# Antibody Fv variants against a phosphopantetheine attachment site

The target was a phosphopantetheine attachment site from Pseudomonadota.

Target sequence: MSLIDTLQRHISTFISTEADLPADEIDLHSPLGALGVGSLLGTRLIGNLEEHFAVRLRPTLLFEHPSIAELASAVAGIVAGDQQKESAHV

Starting Fv, with heavy (HC) and light (LC) chains each numbered sequentially: VH: EVQLVQSGAEVKKPGSSVKVSCKASGYTFTKGFIHWVRQAPGQGLEWIGEITYANGRTNYNQKFKDRATLTVDKSTSTAYMELSSLRSEDTAVYYCAREQISSDGDQRKFIWGQGTLVTVSS VL: DIQMTQSPSSVSASVGDRVTITCKASQGILTYLAWYQQKPGKSPKLLIYAAHNLQSGVPSRFSDSGSGTDFTLTISSLQPEDFATYFCQQLSDLTSTFGGGTKVEIK

The predicted pose of the binder on its target:
């Protein structure tokens, strides 16, 4: 399973749980606002992704990439880029 | 309640380096983000950078990128900021701050250490 | 970098006065802005986070308004303990920048 697919599934599960929607009824291309993701839930989603994937995400990312598919693609790129910066903590 | 405790005040000569430590009191860091911010006497706050505790990844203010090094030591649950090639204008109080994780339902917030005065003079 | 321009740099006021402090961002930051109070020799104390959320334990005389680029902190009736320096902080990207500060002094 690709990183993008993993992210899409993770984000869909988060929304399903938090917005009380069946996961199989969540359209990956619908605007996040239409899925019930407002500013509070969106901030929690960003923090959830930061914790799970160990990356730093600007909170405005949701408004720049306002669907599950777009957000998953953007976060996948950030996760891949962060692997190059993993040098000082060891 | 989490409290950040920083190392004591330091007096340094120009051209030298300083390393300031930051440790959570009564709490072991497991995850989160540690920021470093300085304040020259009578001046505003200036962000130096941040480090992700879990994996040591850093983001720096471009002004400091060539002189600042942020690290963590997981065995002691301690974050460090090292600033090299010190000049008199580096005289400031240096703060660490922990960014509270917003996945817990709160917005991004900082919890600040007490500050460490670094004085650079000949 | 997102620049934060804070004004005024200082204000002289009396107990009971209404005090208004502004911060302008060089680009839109939505509501990812925090306000702090700082007294000499102390670390910053959070007042308001994510623009419109009053931190627990902060008196209701502190409030804010604004979104996007223009933000305002208001102290509705200044108290003796409110004489301090106030800063804004943007949190909309992976860097963080602060306003230059506003010193609120007793008249």
């Amino acid at each position: 399973m690709s990183l993008i697919d993993t992210l899409q599934r993770h984000i869909s599960t988060f929304i399903s749980t938090e917005a009380d929607l069946p996961a199989d009824e969540i359209d990956l291309h619908s605007p996040l606002g239409a899925l019930g993701v407002g500013s509070l839930l969106g901030t929690r989603l960003i923090g959830n992704l930061e914790e799970h994937f160990a990356v730093r995400l600007r909170p405005t990312l949701l408004f720049e990439h306002p669907s599950i598919a777009e957000l998953a693609s953007a976060v996948a790129g950030i996760v891949a880029g962060d692997q190059q910066k993993e040098s000082a903590h060891v | 309640e989490v409290q950040l405790v920083q190392s004591g005040a330091e007096v340094k000569k120009p051209g030298s380096s300083v390393k300031v430590s930051c440790k959570a009191s009564g709490y072991t860091f497991t995850k989160g983000f540690i920021h470093w911010v300085r304040q020259a006497p009578g001046q505003g706050l200036e962000w130096i950078g941040e480090i992700t505790y879990a994996n040591g990844r850093t983001n720096y203010n471009q002004k400091f990128k060539d002189r600042a090094t942020l690290t963590v030591d997981k065995s002691t649950s301690t974050a460090y900021m090292e600033l090299s090639s010190l000049r008199s204008e580096d005289t400031a109080v240096y703060y660490c701050a922990r960014e509270q994780i917003s996945s817990d339902g709160d917005q991004r917030k900082f919890i600040w250490g007490q500050g460490t005065l670094v004085t650079v003079s000949s | 970098d997102i620049q934060m321009t804070q004004s005024p740099s200082s204000v002289s006021a009396s107990v009971g006065d209404r005090v208004t402090i502004t911060c302008k961002a060089s680009q839109g930051i939505l509501t990812y802005l925090a306000w702090y109070q700082q007294k000499p020799g102390k670390s910053p104390k959070l007042l308001i986070y994510a623009a419109h959320n009053l931190q627990s334990g902060v008196p209701s005389r502190f409030s804010d308004s604004g979104s996007g680029t223009d933000f305002t902190l208001t102290i509705s009736s200044l108290q003796p303990e409110d004489f301090a320096t106030y800063f804004c902080q943007q949190l909309s990207d992976l860097t963080s920048t602060f306003g230059g500060g506003t010193k609120v002094e007793i008249k």

All structures were predicted, and every binding outcome was computed from their interfaces rather than measured.

## Candidate 1: HC G56D+S103E

HC G56D+S103E was predicted to bind more weakly than the starting Fv, which remained the template, the best design so far. HC S103 had rested against target G47 and N48 and hydrogen-bonded to E51, whereas HC G56 had no steady partner. The candidate could not be placed confidently, so no new contacts explained the decline, and neither added acid could be singled out.

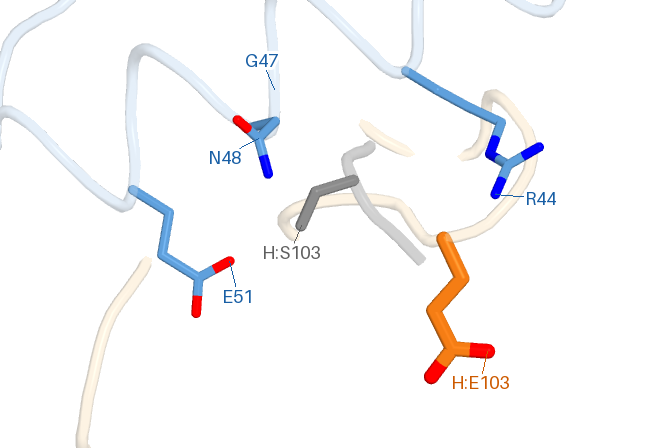
HC S103E laid onto the template's pose, with the old side chain gray, the new one orange, and target R44, G47, N48 and E51 blue. Only one of the repeated predictions is pictured each time, with dashes for its possible hydrogen bonds; the text goes by what most predictions agree on, which may be fewer bonds.

## Candidate 2: HC N55R+G105L + LC Y32E

HC N55R+G105L + LC Y32E ranked lower and was dropped. In the template, HC N55 hydrogen-bonded to the backbone of target A54, HC G105 grazed target R44, and LC Y32 lay against target P59 and T60. No reliable binding mode emerged afterward. Added bulk or new charges may have disturbed the fit.

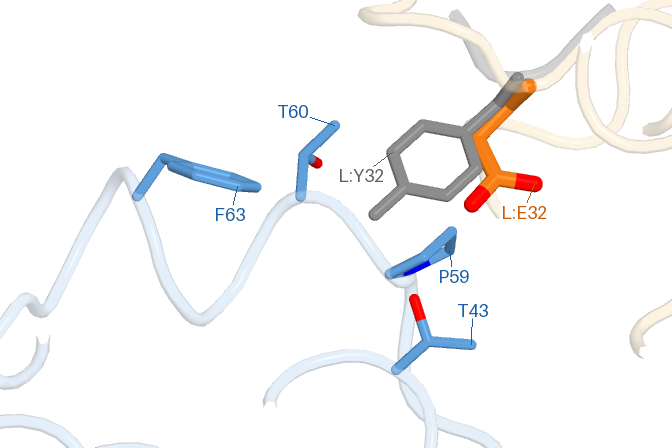
LC Y32E laid onto the template's pose, with target T43, P59, T60 and F63.

## Candidate 3: HC T52I+S103E + LC S92F

HC T52I+S103E + LC S92F was predicted to bind far more tightly and became the template. Where HC T52 had only brushed target R56, isoleucine packed against target A54 and V55. LC S92 had skimmed target R58, P59 and T60, and phenylalanine settled against the latter two. HC E103 kept none of the serine's contacts.

The pose shifted, bringing HC I101 against target E51 and LC Y32 against target T43, while LC L94 left target L57. Larger nonpolar side chains plausibly filled two loosely packed spots, though no edit was tested alone.

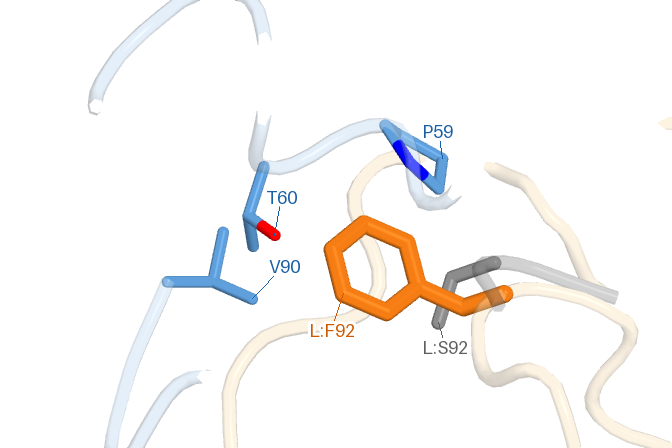
LC S92F with target P59, T60 and V90, the old binder laid onto the new pose.

## Candidate 4: HC E50D

HC E50D was predicted to be harmless but brought no clear gain, so the template kept glutamate. The shorter aspartate preserved the salt bridge to target R56 without packing against it, and HC I52 picked up contact with that arginine. Charge appeared to matter more here than length.

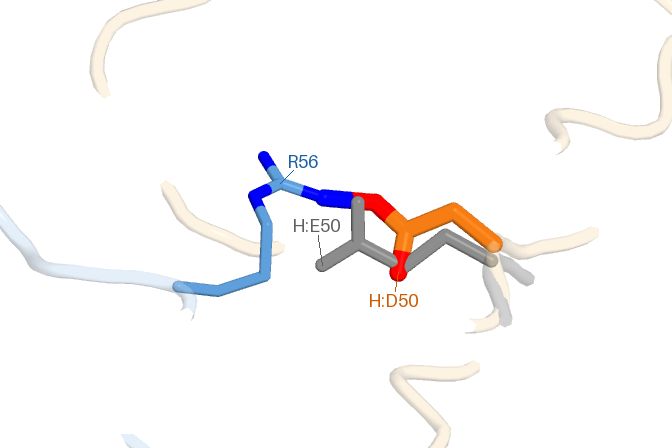
HC E50D beside target R56.

## Candidate 5: HC H35E+I101Y + LC F92G

By the model, HC H35E+I101Y + LC F92G was much less likely to bind, and it was set aside. HC H35 had lightly touched target R56, HC I101 had met target G47 and E51, and LC F92 had covered target P59 and T60. The new placement was uncertain. Losing the LC ring, or pressing a tyrosine against the target helix, could have contributed.

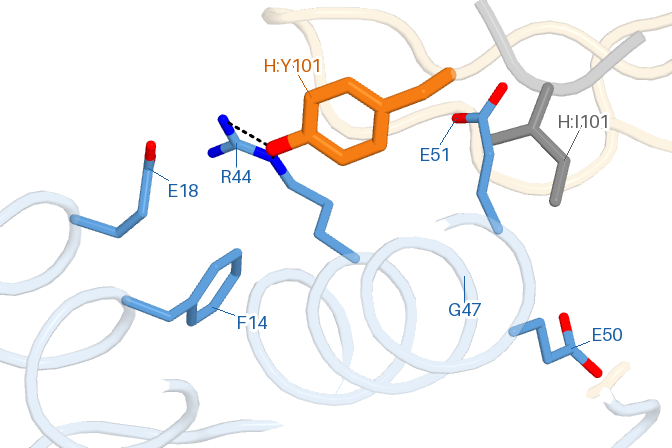
HC I101Y with target F14, E18, R44, G47, E50 and E51.

## Candidate 6: HC I52L + LC L30I

HC I52L + LC L30I ranked far lower, leaving the template unchanged. HC I52 had fitted against target A54 and V55, and LC L30 against target F63, but the candidate had no dependable pose. Both swaps preserved size and hydrophobicity while moving a branch point, which suggested that shape mattered at one or both sites.

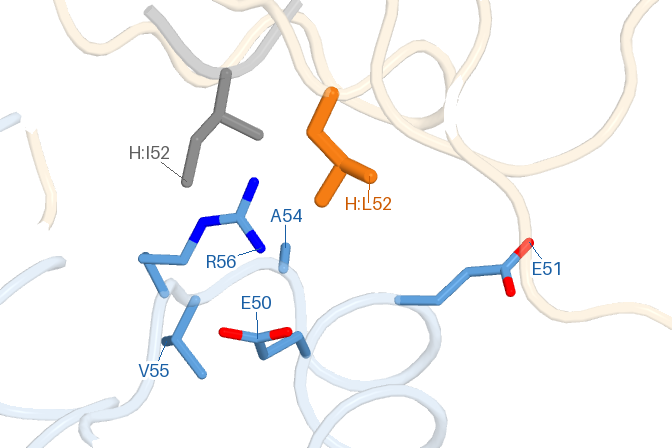
HC I52L with target E50, E51, A54, V55 and R56.

## Candidate 7: HC F29S+Y53P

HC F29S+Y53P was predicted to improve binding, and both edits were carried forward. Neither position touched the target steadily before or after, so contacts did not explain the gain. An indirect effect on loop shape was possible, such as proline restricting the backbone next to HC I52.

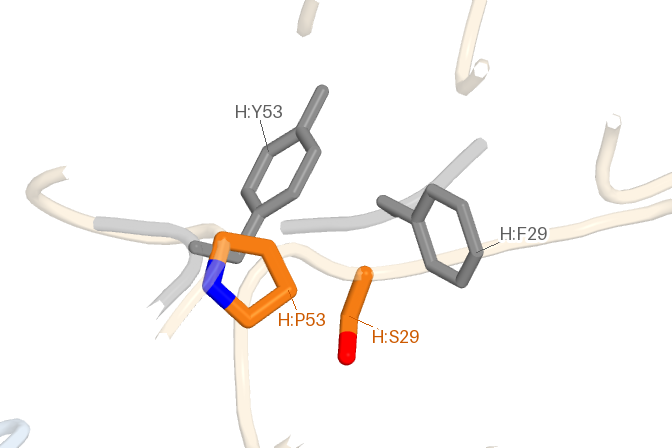
HC F29S+Y53P, the old binder laid onto the new pose, with no target residue close enough to draw.

## Candidate 8: HC I101F + LC Y32F

HC I101F + LC Y32F was predicted to be very harmful and was not kept. Both positions retained their partners: target G47 and E51 for HC F101, and target T43 and P59 for LC F32. Elsewhere, HC R57 traded its hydrogen bond to the backbone of target I78 for packing and a salt bridge with target D82, and HC E50 gained packing against target R56. These changes did not readily explain so large a drop, although a rigid ring may have suited the helix surface at target G47 poorly.

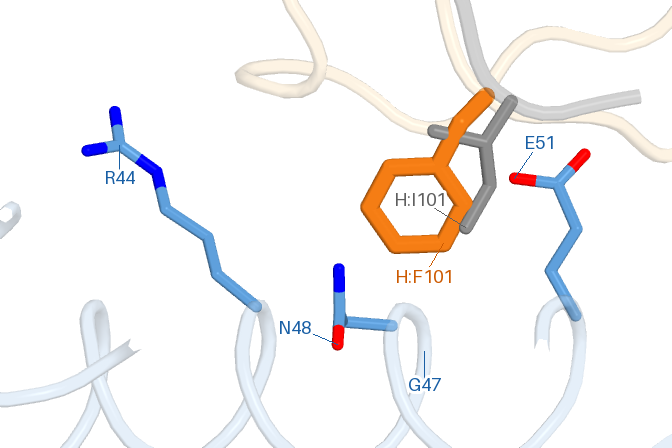
HC I101F with target R44, G47, N48 and E51.

## Candidate 9: HC N59Q+R108Q + LC F92V

With HC N59Q+R108Q + LC F92V, predicted binding was much weaker, and the template stood. HC N59 had grazed target R56, while HC R108 had formed a salt bridge with target E50 despite lying near the like-charged R56. LC F92 had covered target P59 and T60. The model could not settle on a pose. Removing the charge and shrinking the hydrophobic side chain were both plausible costs.

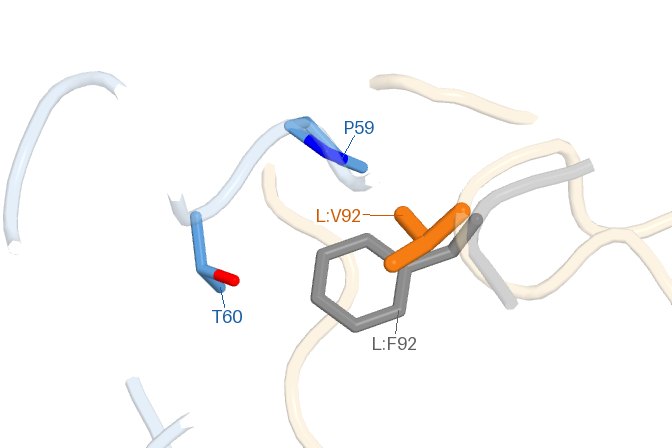
LC F92V laid onto the template's pose, with target P59 and T60.

## Candidate 10: HC I52F + LC Y32F

HC I52F + LC Y32F ranked far below the template and was discarded. HC I52 had contacted target A54 and V55, and LC Y32 target T43 and P59; the new contacts could not be modelled reliably. A ring may have been too bulky at HC 52, but LC Y32F had now appeared in two large declines and could not be ruled out.

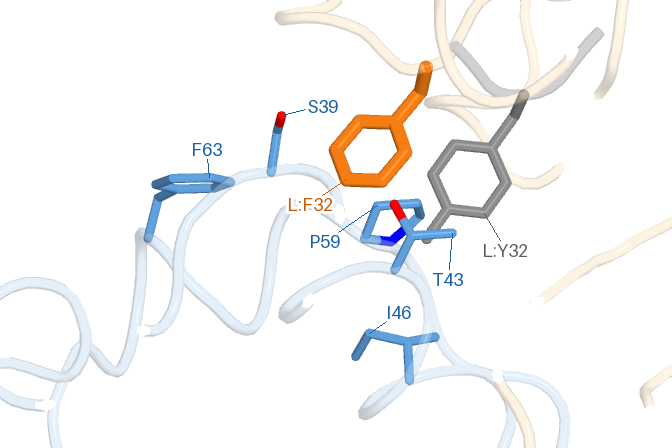
LC Y32F with target S39, T43, I46, P59 and F63.

## Candidate 11: HC N55P+I101M + LC L94F

HC N55P+I101M + LC L94F was predicted to impair binding severely and was dropped. HC P55 still touched target A54 but could not donate asparagine's hydrogen bond to its backbone. HC M101 kept target G47 and lost E51, while LC F94 kept target R56 and lost R58.

In the shifted pose, HC F33 and I52 both left target V55, and HC R57 moved its hydrogen bond from the backbone of target I78 to that of A54. New contacts, including a backbone hydrogen bond from HC D104 to target R44, apparently did not compensate.

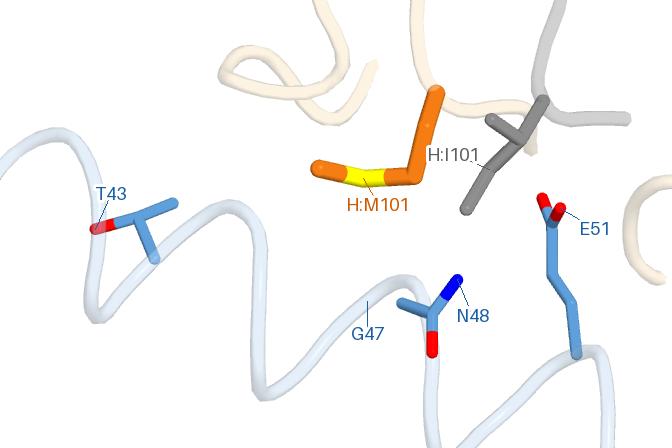
HC I101M with target T43, G47, N48 and E51.

## Candidate 12: HC I101V + LC F92I

The model rated HC I101V + LC F92I less likely to bind, so neither edit was retained. Each smaller side chain lost a partner: HC V101 reached target G47 but not E51, and LC I92 reached target P59 but not T60. The pose moved, adding packing around target R56 and a hydrogen bond from HC R108 to the backbone of target L57, but costing contacts with target T43, V55 and I78. Reduced reach at either position may have been responsible.

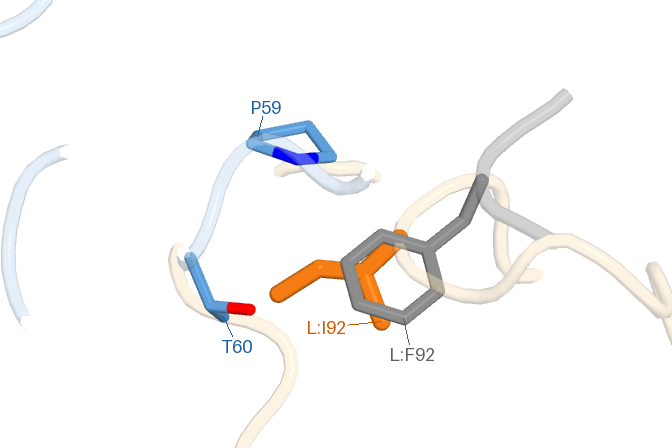
LC F92I beside target P59 and T60.

## Candidate 13: HC G32Y + LC Y32H

HC G32Y + LC Y32H was predicted to bind much more weakly, and the template was unchanged. HC G32 had skimmed target E51, yet the tyrosine replacing it found no steady partner. LC H32 held target P59 but lost T43. As the pose shifted, HC I101 left target G47, while HC E50 and R57 gained packing against target R56 and V55, respectively. Replacing the small, flexible glycine may have distorted its loop, though that edit was not isolated.

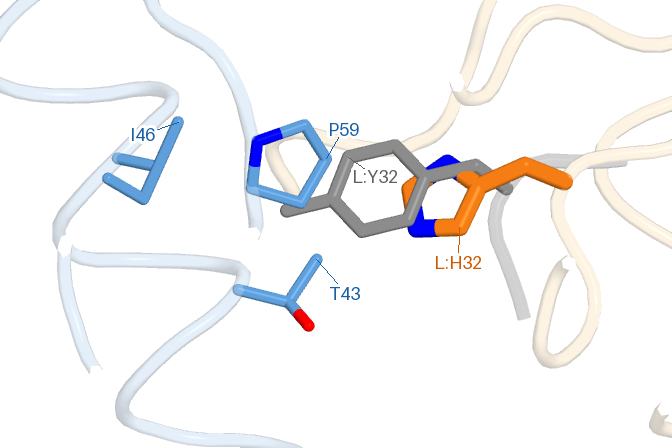
LC Y32H with target T43, I46 and P59.

## Candidate 14: LC L94T

LC L94T alone ranked far lower and was not adopted. Leucine had lain against target R56 and R58, whereas threonine only brushed R56. In the altered pose, LC D93 lost its salt bridge to target R58. HC R57 lost its hydrogen bonds to the backbone of target I78 and V79 and approached the like-charged target K85. Leucine probably helped position the Fv by fitting the nonpolar stems of the two target arginines, a role the shorter, polar threonine could not fill.

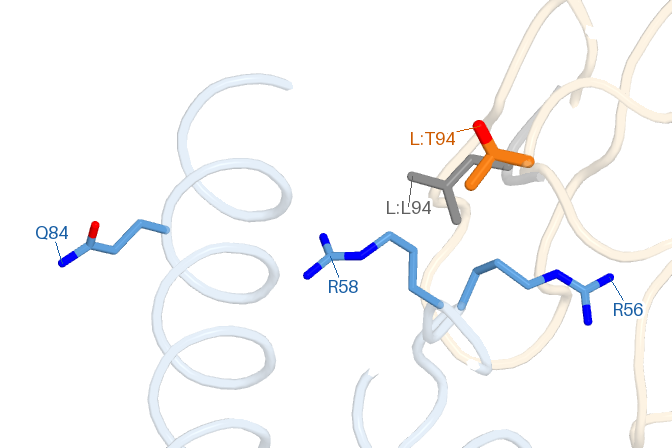
LC L94T with target R56, R58 and Q84.

## Candidate 15: HC Q100E

HC Q100E was predicted to be helpful and entered the template. Glutamine had grazed target E51, and glutamate made no steady target contact. Further along the loop, however, HC E103 gained a backbone hydrogen bond to target N48 and HC D104 a salt bridge to target R44. HC K31 stopped packing against target E51. The benefit therefore seemed indirect, perhaps from a better-seated CDR-H3.

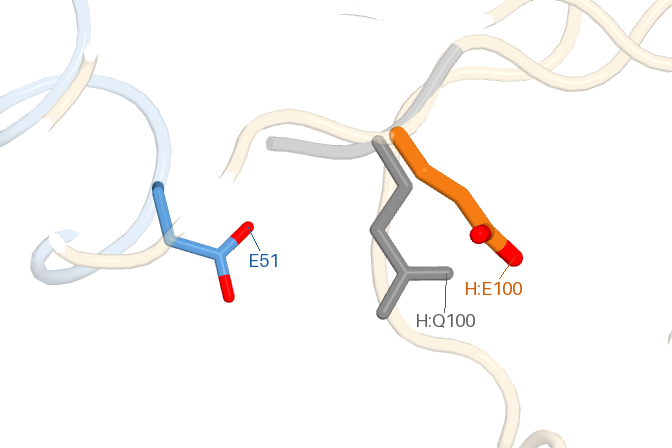
HC Q100E near target E51.

## Candidate 16: HC G105H + LC L94W

HC G105H + LC L94W made binding far less likely, by the model, and was set aside. HC G105 had lightly touched target T43, R44, G47 and N48, of which histidine brushed only R44. LC W94 kept target R56 and R58 and exchanged Q84 for L57. Packing grew elsewhere at target L40 and R56, but HC I101 lost target E51 and HC E103 lost its bond to target N48. Bulk at either position may have unseated CDR-H3.

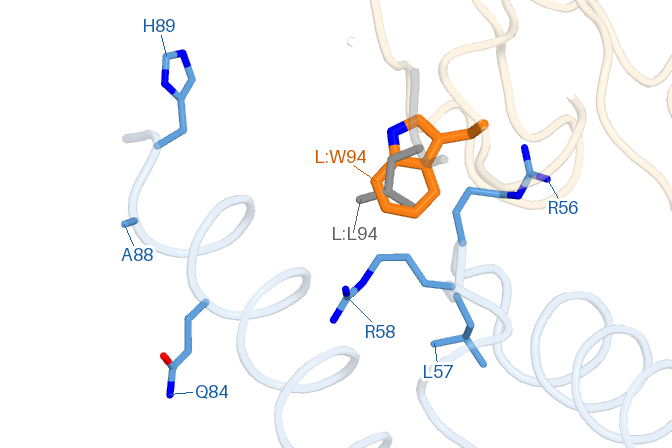
LC L94W with target R56, L57, R58, Q84, A88 and H89.

## Candidate 17: LC Y32N

LC Y32N ranked about level with the template, which kept its tyrosine. Asparagine maintained contact with target P59 but not T43. HC H35 gained a hydrogen bond to target R56 and HC I101 a backbone hydrogen bond to target E51, while HC D106 lost its salt bridge to target R44. The ring thus appeared dispensable, a reason for caution in blaming this position for the earlier combined declines.

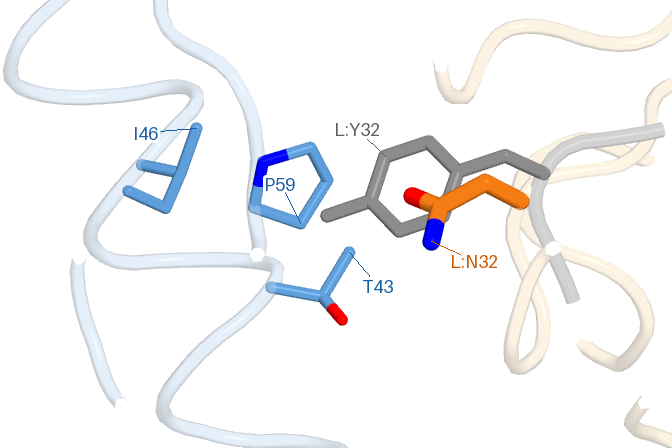
LC Y32N with target T43, I46 and P59.

## Candidate 18: HC F33H+I52L+G105W

HC F33H+I52L+G105W was predicted to impair binding greatly and was dropped. HC F33 had spanned target E50, V55 and R56, HC I52 had met target A54 and V55, and HC G105 had skimmed the helix around target R44. No trustworthy pose remained. A more polar ring, altered branching and tryptophan's bulk were all possible causes.

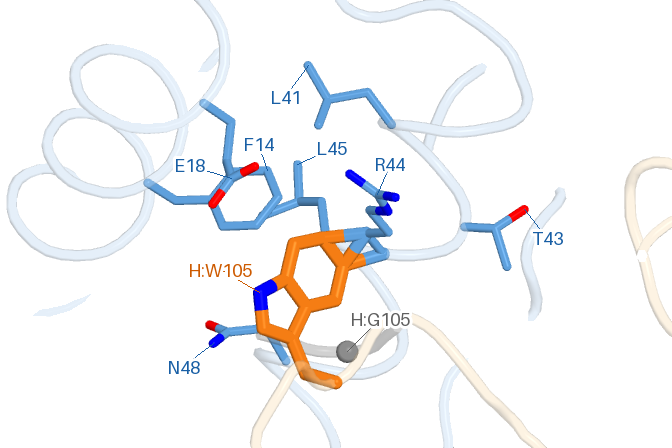
HC G105W with target F14, E18, L41, T43, R44, L45 and N48.

## Final design: HC F29S+T52I+Y53P+Q100E+S103E + LC S92F

Candidate 15, which inherited the edits of candidates 3 and 7, was the best overall. It ranked far higher than the starting Fv, and its interface was predicted with confidence.

Final sequence: VH: EVQLVQSGAEVKKPGSSVKVSCKASGYTSTKGFIHWVRQAPGQGLEWIGEIIPANGRTNYNQKFKDRATLTVDKSTSTAYMELSSLRSEDTAVYYCAREEISEDGDQRKFIWGQGTLVTVSS VL: DIQMTQSPSSVSASVGDRVTITCKASQGILTYLAWYQQKPGKSPKLLIYAAHNLQSGVPSRFSDSGSGTDFTLTISSLQPEDFATYFCQQLFDLTSTFGGGTKVEIK

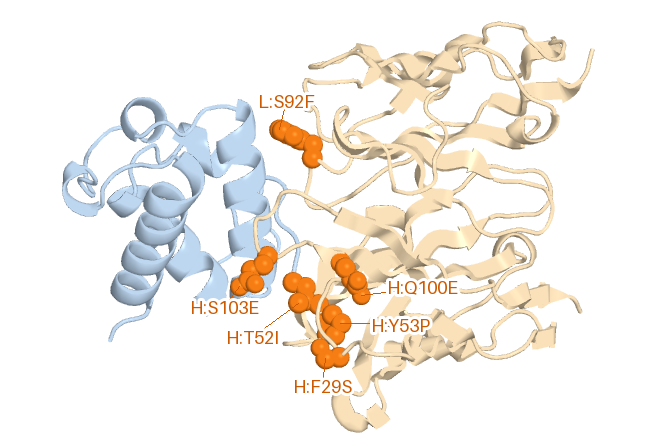
The whole final complex, with the target pale blue, the binder pale orange, and side chains that differ from the start as orange spheres.

## What the predictions favored

The predictions favored closely fitted nonpolar side chains along the target's A54 to F63 stretch. These were phenylalanine at HC 33 and isoleucine at HC 52 around target V55, leucine at LC 94 against target R56 and R58, phenylalanine at LC 92 over target P59 and T60, and leucine at LC 30 on target F63. Isoleucine at HC 101 covered the helix at target G47 and E51. Of these positions, only LC 94 was tested alone.

Around that packing, the modelled interface paired acids with target arginines: HC E50 and E99 with target R56, HC D104 and D106 with target R44, and LC D93 with target R58. HC R108 complemented target E50, while HC N55 and R57 donated hydrogen bonds to the target backbone. HC E100 and the HC S29 and P53 pair were favored without steady target contact.

The model tolerated aspartate at HC 50 and asparagine at LC 32, but strongly disfavored threonine at LC 94. On the weaker evidence of combined edits, it also favored avoiding aromatics at LC 94, smaller residues at LC 92, replacements for HC I52 or I101, and bulk in place of HC G32 or G105.